# Mutating a minibinder against archaeal methionine–tRNA ligase

The target was methionine–tRNA ligase from Archaea, possibly a single domain of it.

Target sequence: MISISEFSKLDIRAGVVKSAERVPGTSKLVRLEVDLGELGVRQLVAGIAEEYKPEDIVGKTIIVLANLEPKKIRGVLSQGMLLAAVHDDKPVLLTTDRPVPPGTKVM

Starting binder sequence: NENEPFTRGGQIRMLAIARVVRAQARQALKKATGFKRFELKTLLSALEDAIPAAEKALREGDEETAQRTAREMRDTVGNLRKLIKEIQ

The structures and outcomes described here were all predicted by computation, and none was tested by experiment.

## The second helix and target Arg74

The first mutant was Ala46→Trp. Ala46, in the binder's second helix, lay against target Arg74 and hydrogen-bonded to it through the backbone. With this mutation, affinity was predicted to fall sharply, so the starting design remained the incumbent, the best design so far. No reliable bound structure emerged, perhaps because the bulky indole could not fit where a methyl group had sat.

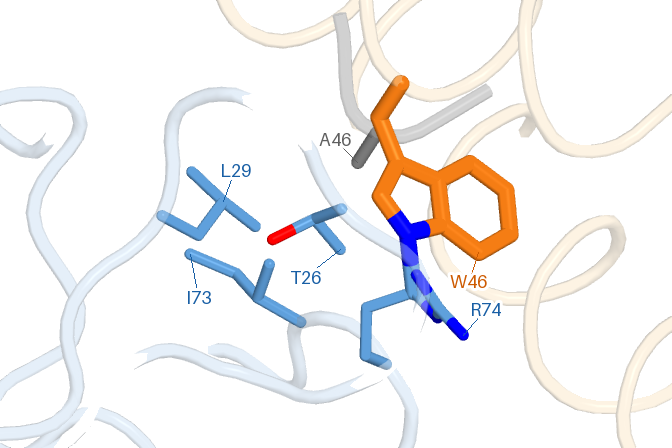
Ala46→Trp, with the old side chain in gray, the new one in orange, and target Thr26, Leu29, Ile73 and Arg74 in blue. These views use one predicted model apiece and draw its polar contacts as dashes; the text goes by what most predictions agree on, which may be fewer bonds.

Glu39→Ser/Ala46→Met changed the same alanine along with a glutamate that formed a salt bridge to target Lys71. By the model's reckoning, this mutant bound far more weakly than the incumbent. It could not be placed on the target with confidence; the lost charge, crowding at position 46, or both may have been responsible.

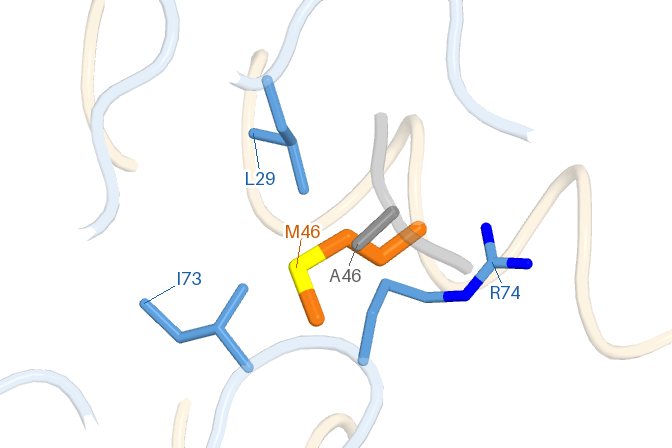
Ala46→Met beside target Leu29, Ile73 and Arg74.

Ala46→Tyr/Ala50→Gln replaced two alanines that rested on target Arg74. I read the prediction as a large loss for binding. Again the complex was uncertain. Every larger residue tried at position 46 had fared badly, suggesting a tight space, although only tryptophan was tested alone.

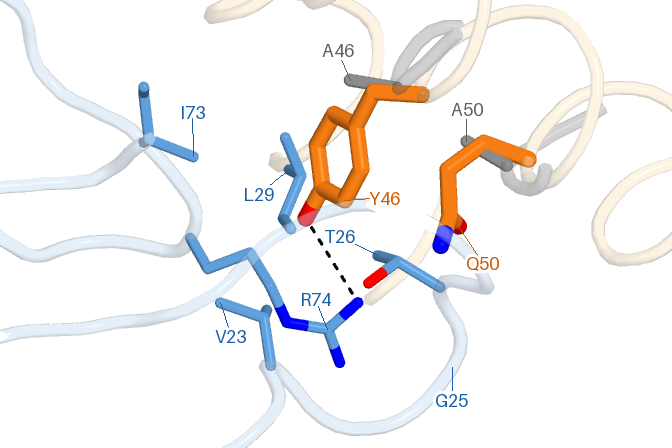
Ala46→Tyr/Ala50→Gln with nearby target residues, including Thr26, Leu29, Ile73 and Arg74.

Ala50→Leu changed just one of those alanines on target Arg74. This mutant was a stronger predicted binder than the incumbent and took its place. Leu50 still lay against Arg74, while binder Glu72 gained contact with target Gly75 and binder Ala46 lost its backbone hydrogen bond. Leucine probably covered more of the arginine, whose stem is hydrocarbon despite its charged tip.

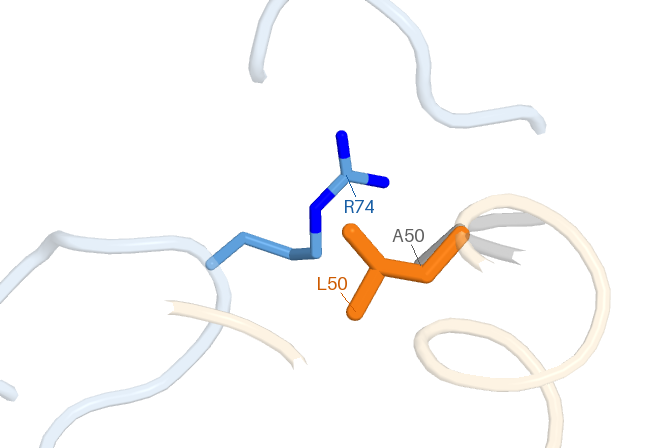
Ala50→Leu next to target Arg74.

## Salt bridges and hydrogen bonds along both contact helices

Arg37→Tyr/Glu72→Ser replaced the salt-bridge partners of target Asp89 and Arg74, respectively; Glu72 also touched target Gly75. Modeling suggested that the binder lost much of its affinity, and the incumbent stayed. There was no dependable bound structure to inspect, but removing two widely separated charge pairs may have left the binder poorly anchored.

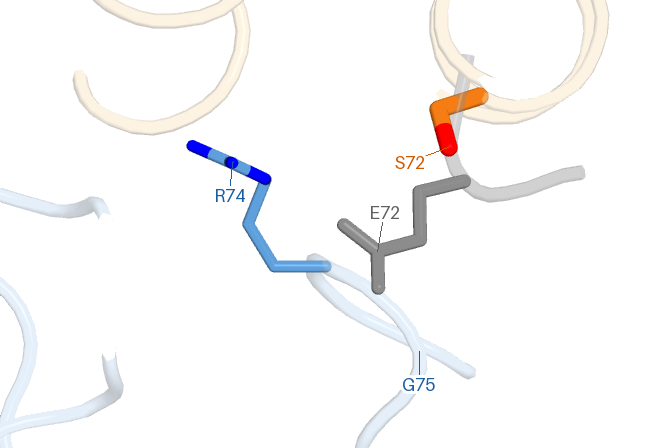
Glu72→Ser near target Arg74 and Gly75.

Next came Glu39→Asp/Thr42→Ile. In the incumbent, Glu39 rested on target Met81, and Thr42 only grazed target Leu29 and Gly47. With these mutations, affinity was expected to rise greatly, and both were carried forward. Asp39 kept the Met81 contact and formed a salt bridge to target Lys71, while Ile42 settled against target Ile73; binder Glu72 lost touch with target Gly75. A better-placed carboxylate and added hydrophobic surface could each have helped, but their contributions were not separated.

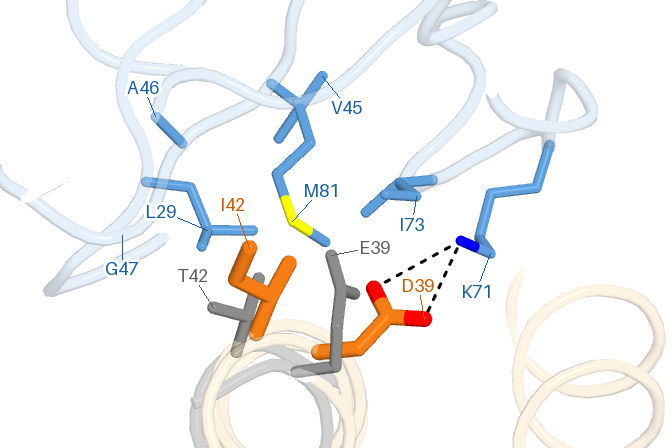
Glu39→Asp/Thr42→Ile among target residues including Leu29, Gly47, Lys71, Ile73 and Met81.

Lys41→Arg/Asp49→Glu lengthened two side chains without changing their charges. Lys41 held target Asp89 by a salt bridge and a hydrogen bond to its backbone; Asp49 touched target Thr26 and bonded to the backbone of target Ser27. The model judged this mutant a weaker binder than the incumbent. Glu49 added a hydrogen bond to Ser27 and a salt bridge to target Arg74. Arg41 kept its salt bridge, but lost the backbone bond and approached the positive charge of target Lys28. Those costs, with packing lost on target Met81 and Ile73, may have outweighed the gains.

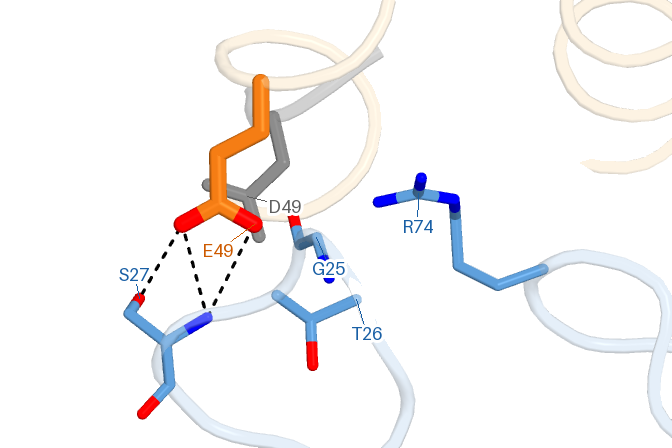
Asp49→Glu with target Gly25, Thr26, Ser27 and Arg74.

## The third helix and the target strand at Lys71

Asn79→Asp altered a third-helix residue that touched target Lys71 and hydrogen-bonded to the backbone of target Lys72. I took the computed result as a loss for binding, and Asn79 stayed. Aspartate kept the Lys71 contact but not the bond, and binder Phe38 and Asp39 lost contact with target Pro91 and Met81, respectively. A likely reason was that an amide can donate a hydrogen bond to a backbone carbonyl, whereas a carboxylate cannot.

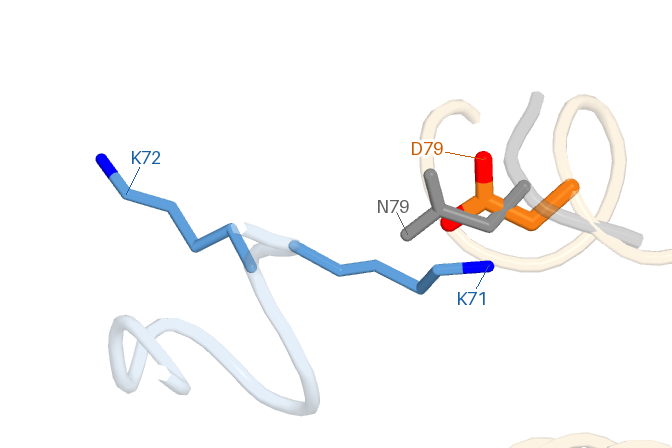
Asn79→Asp alongside target Lys71 and Lys72.

Met73→Gln/Thr76→Ser changed two third-helix residues with no lasting target contact. The mutant was a stronger binder in the model and became the incumbent. Neither new residue engaged the target, and binder Phe38 and Ile42 lost their packing against target Pro91 and Ile73, respectively. The contacts did not explain the gain.

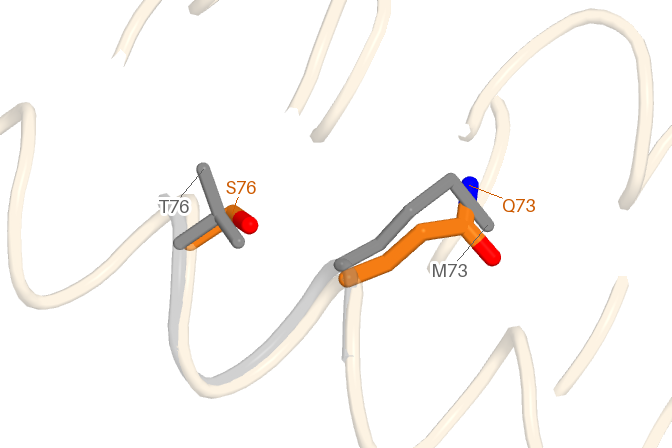
Met73→Gln/Thr76→Ser, with no target residue near enough to be drawn.

Glu72→Asp/Asp75→Glu shortened the acid that lay along and paired with target Arg74, and lengthened the one touching target Lys72. Modeling indicated that the binder lost affinity, so neither mutation was kept. Asp72 retained the salt bridge without the packing, and binder Asn79 slipped off target Lys71. Glu75 added hydrogen bonds to the backbone of target Arg74 and Gly75, but these apparently did not compensate.

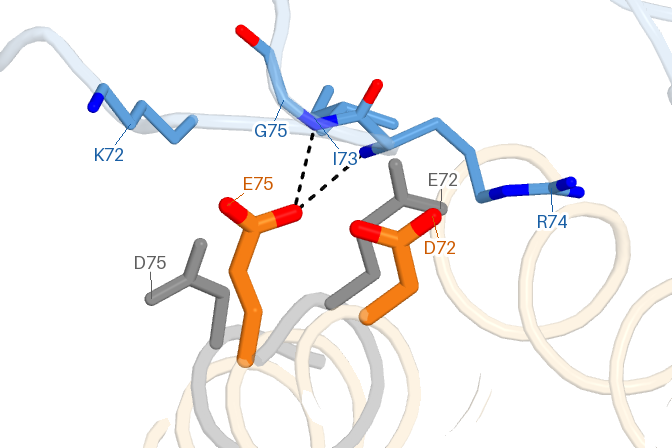
Glu72→Asp/Asp75→Glu facing target Lys72, Ile73, Arg74 and Gly75.

## Hydrophobic positions on the second helix

Ile42→Thr/Leu50→Ala restored two starting residues. Ile42 by now only brushed target Leu29, Val45, Gly47 and Ile73, while Leu50 lay on target Arg74. On this reversion, predicted affinity dropped steeply, and the incumbent stood. Thr42 skimmed only Leu29 and Gly47, Ala50 still met Arg74, and binder Phe38 lost contact with target Val86. The smaller side chains probably buried less hydrophobic surface, consistent with the earlier result for Leu50 alone.

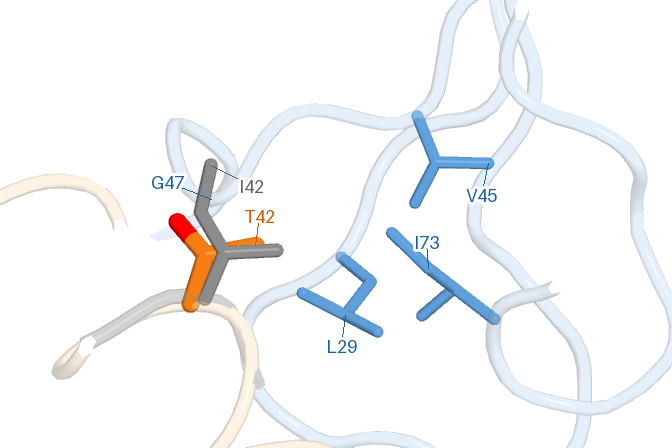
Ile42→Thr near target Leu29, Val45, Gly47 and Ile73.

Glu2→Gln/Phe35→Leu changed a loop residue with no persistent target contact and a ring that lightly touched target Met81 and Leu83. By the model's estimate, the mutant bound more weakly than the incumbent. Gln2 remained unengaged and Leu35 sat against Met81, so the contacts offered no clear reason.

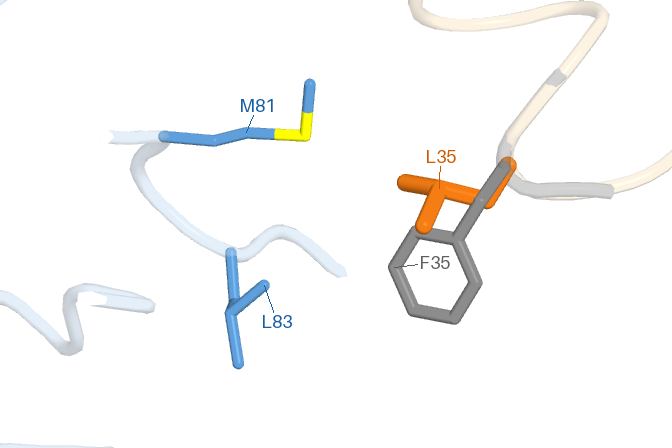
Phe35→Leu beside target Met81 and Leu83.

Leu43→Val/Glu72→His replaced a leucine lying across target Lys71 and Ile73, and the glutamate paired with target Arg74. To my eye, the prediction was a loss for binding, leaving the incumbent in place. Val43 reached only Lys71, while His72 touched target Arg74 and Gly75 without a salt bridge. Either the shorter reach or the missing negative charge could have accounted for it.

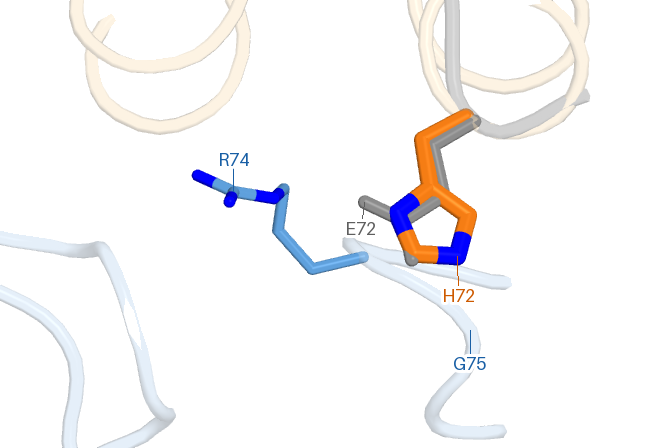
Glu72→His with target Arg74 and Gly75.

## Charged residues and the loops

Arg37→Gln/Lys41→Tyr replaced both residues that formed salt bridges to target Asp89. This mutant was a far weaker predicted binder than the incumbent. Gln37 made no stable contact, and Tyr41 lay against target Lys28 and Gly47 instead; binder Asp49 also lost a hydrogen bond to target Ser27. The new packing seemed a poor substitute for the hold on Asp89.

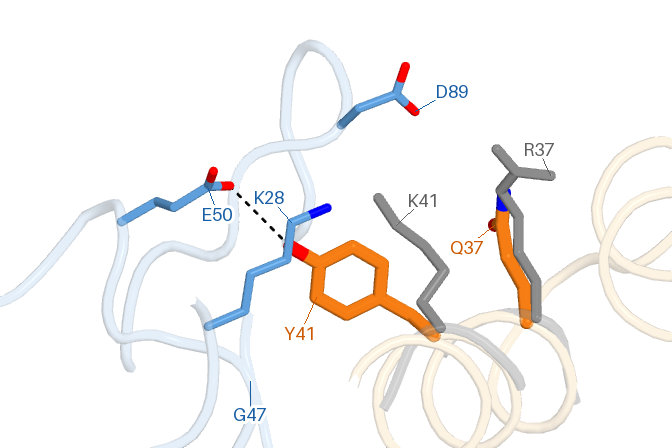
Arg37→Gln/Lys41→Tyr with target Lys28, Gly47, Glu50 and Asp89.

Glu2→Lys reversed the charge of a binder loop residue that had no regular partner on the target. Modeling suggested that affinity stayed about the same, and the incumbent was retained. Lys2 found no partner either. This tolerance hinted that Phe35→Leu had caused the earlier loss, although Glu2→Gln was never tested alone.

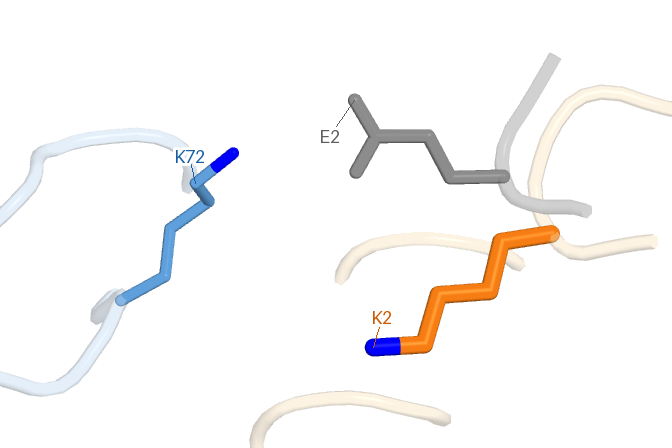
Glu2→Lys shown with target Lys72.

Lys41→Ile/Asp49→Ala replaced the lysine bonded to target Asp89 and the aspartate that touched target Thr26 and hydrogen-bonded to target Ser27. With these mutations, affinity was predicted to decrease greatly, and neither was kept. Ile41 merely grazed target Lys28, and Ala49 touched target Gly25. Binder Ile42 and Ser45 gained contact with target Leu29, while binder Phe38 left target Met81. Nonpolar contacts presumably could not replace the lost salt bridge and hydrogen bonds.

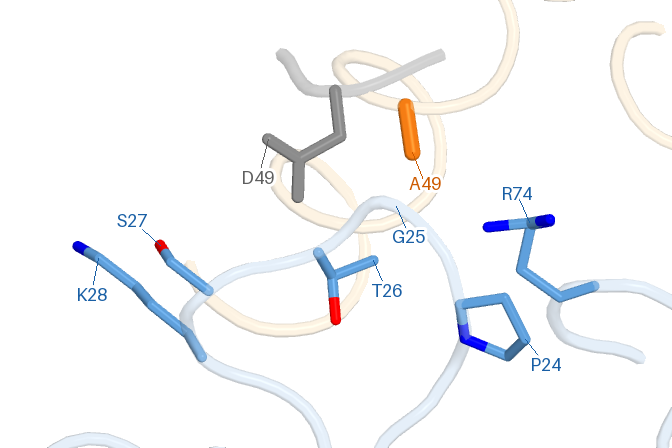
Asp49→Ala beside target Pro24 through Lys28 and target Arg74.

## The whole interface

The best design carried Glu39→Asp/Thr42→Ile/Ala50→Leu/Met73→Gln/Thr76→Ser. It was predicted to bind far better than the starting design, with a confidently modeled interface.

Final binder sequence: NENEPFTRGGQIRMLAIARVVRAQARQALKKATGFKRFDLKILLSALEDLIPAAEKALREGDEETAQRTAREQRDSVGNLRKLIKEIQ

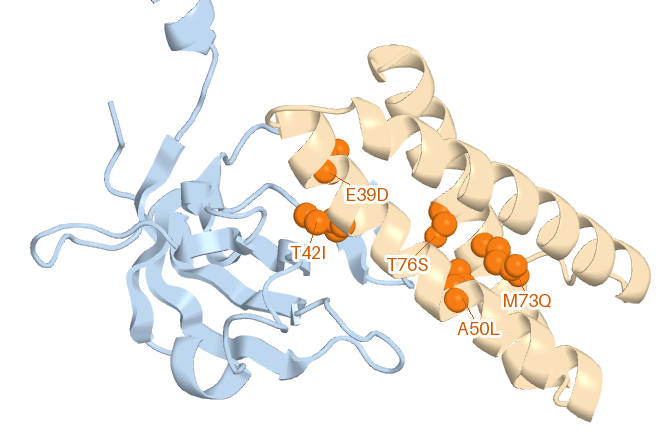
The final complex, with the target in pale blue, the binder in pale orange and the side chains that differ from the start as orange spheres.

The predictions favored a binder that surrounded target Arg74 with a small residue at position 46, leucine at 50 and glutamate at 72. They also favored matched charges elsewhere: binder Arg37 and Lys41 against target Asp89, and binder Asp39 against target Lys71. Binder Asp49 and Asn79 supplied hydrogen bonds to target Ser27 and the backbone of target Lys72, respectively.

Hydrophobic contact came from binder Phe38 on target Met81 and Val86, and binder Leu43 on target Lys71 and Ile73, with binder Ile42 nearby. Phe38 was never varied, nor was binder Lys82, which paired with target Glu69. Binder Gln73 and Ser76 were favored together, for reasons the contacts did not reveal.

The predictions argued against bulk at position 46, a carboxylate at 79, shrinking the hydrophobic side chains, and removing the partners of target Asp89 or Arg74, though much of that evidence came from paired mutations. Even exchanges that preserved charge could lower predicted affinity, so side-chain length and hydrogen-bond geometry appeared to matter as well.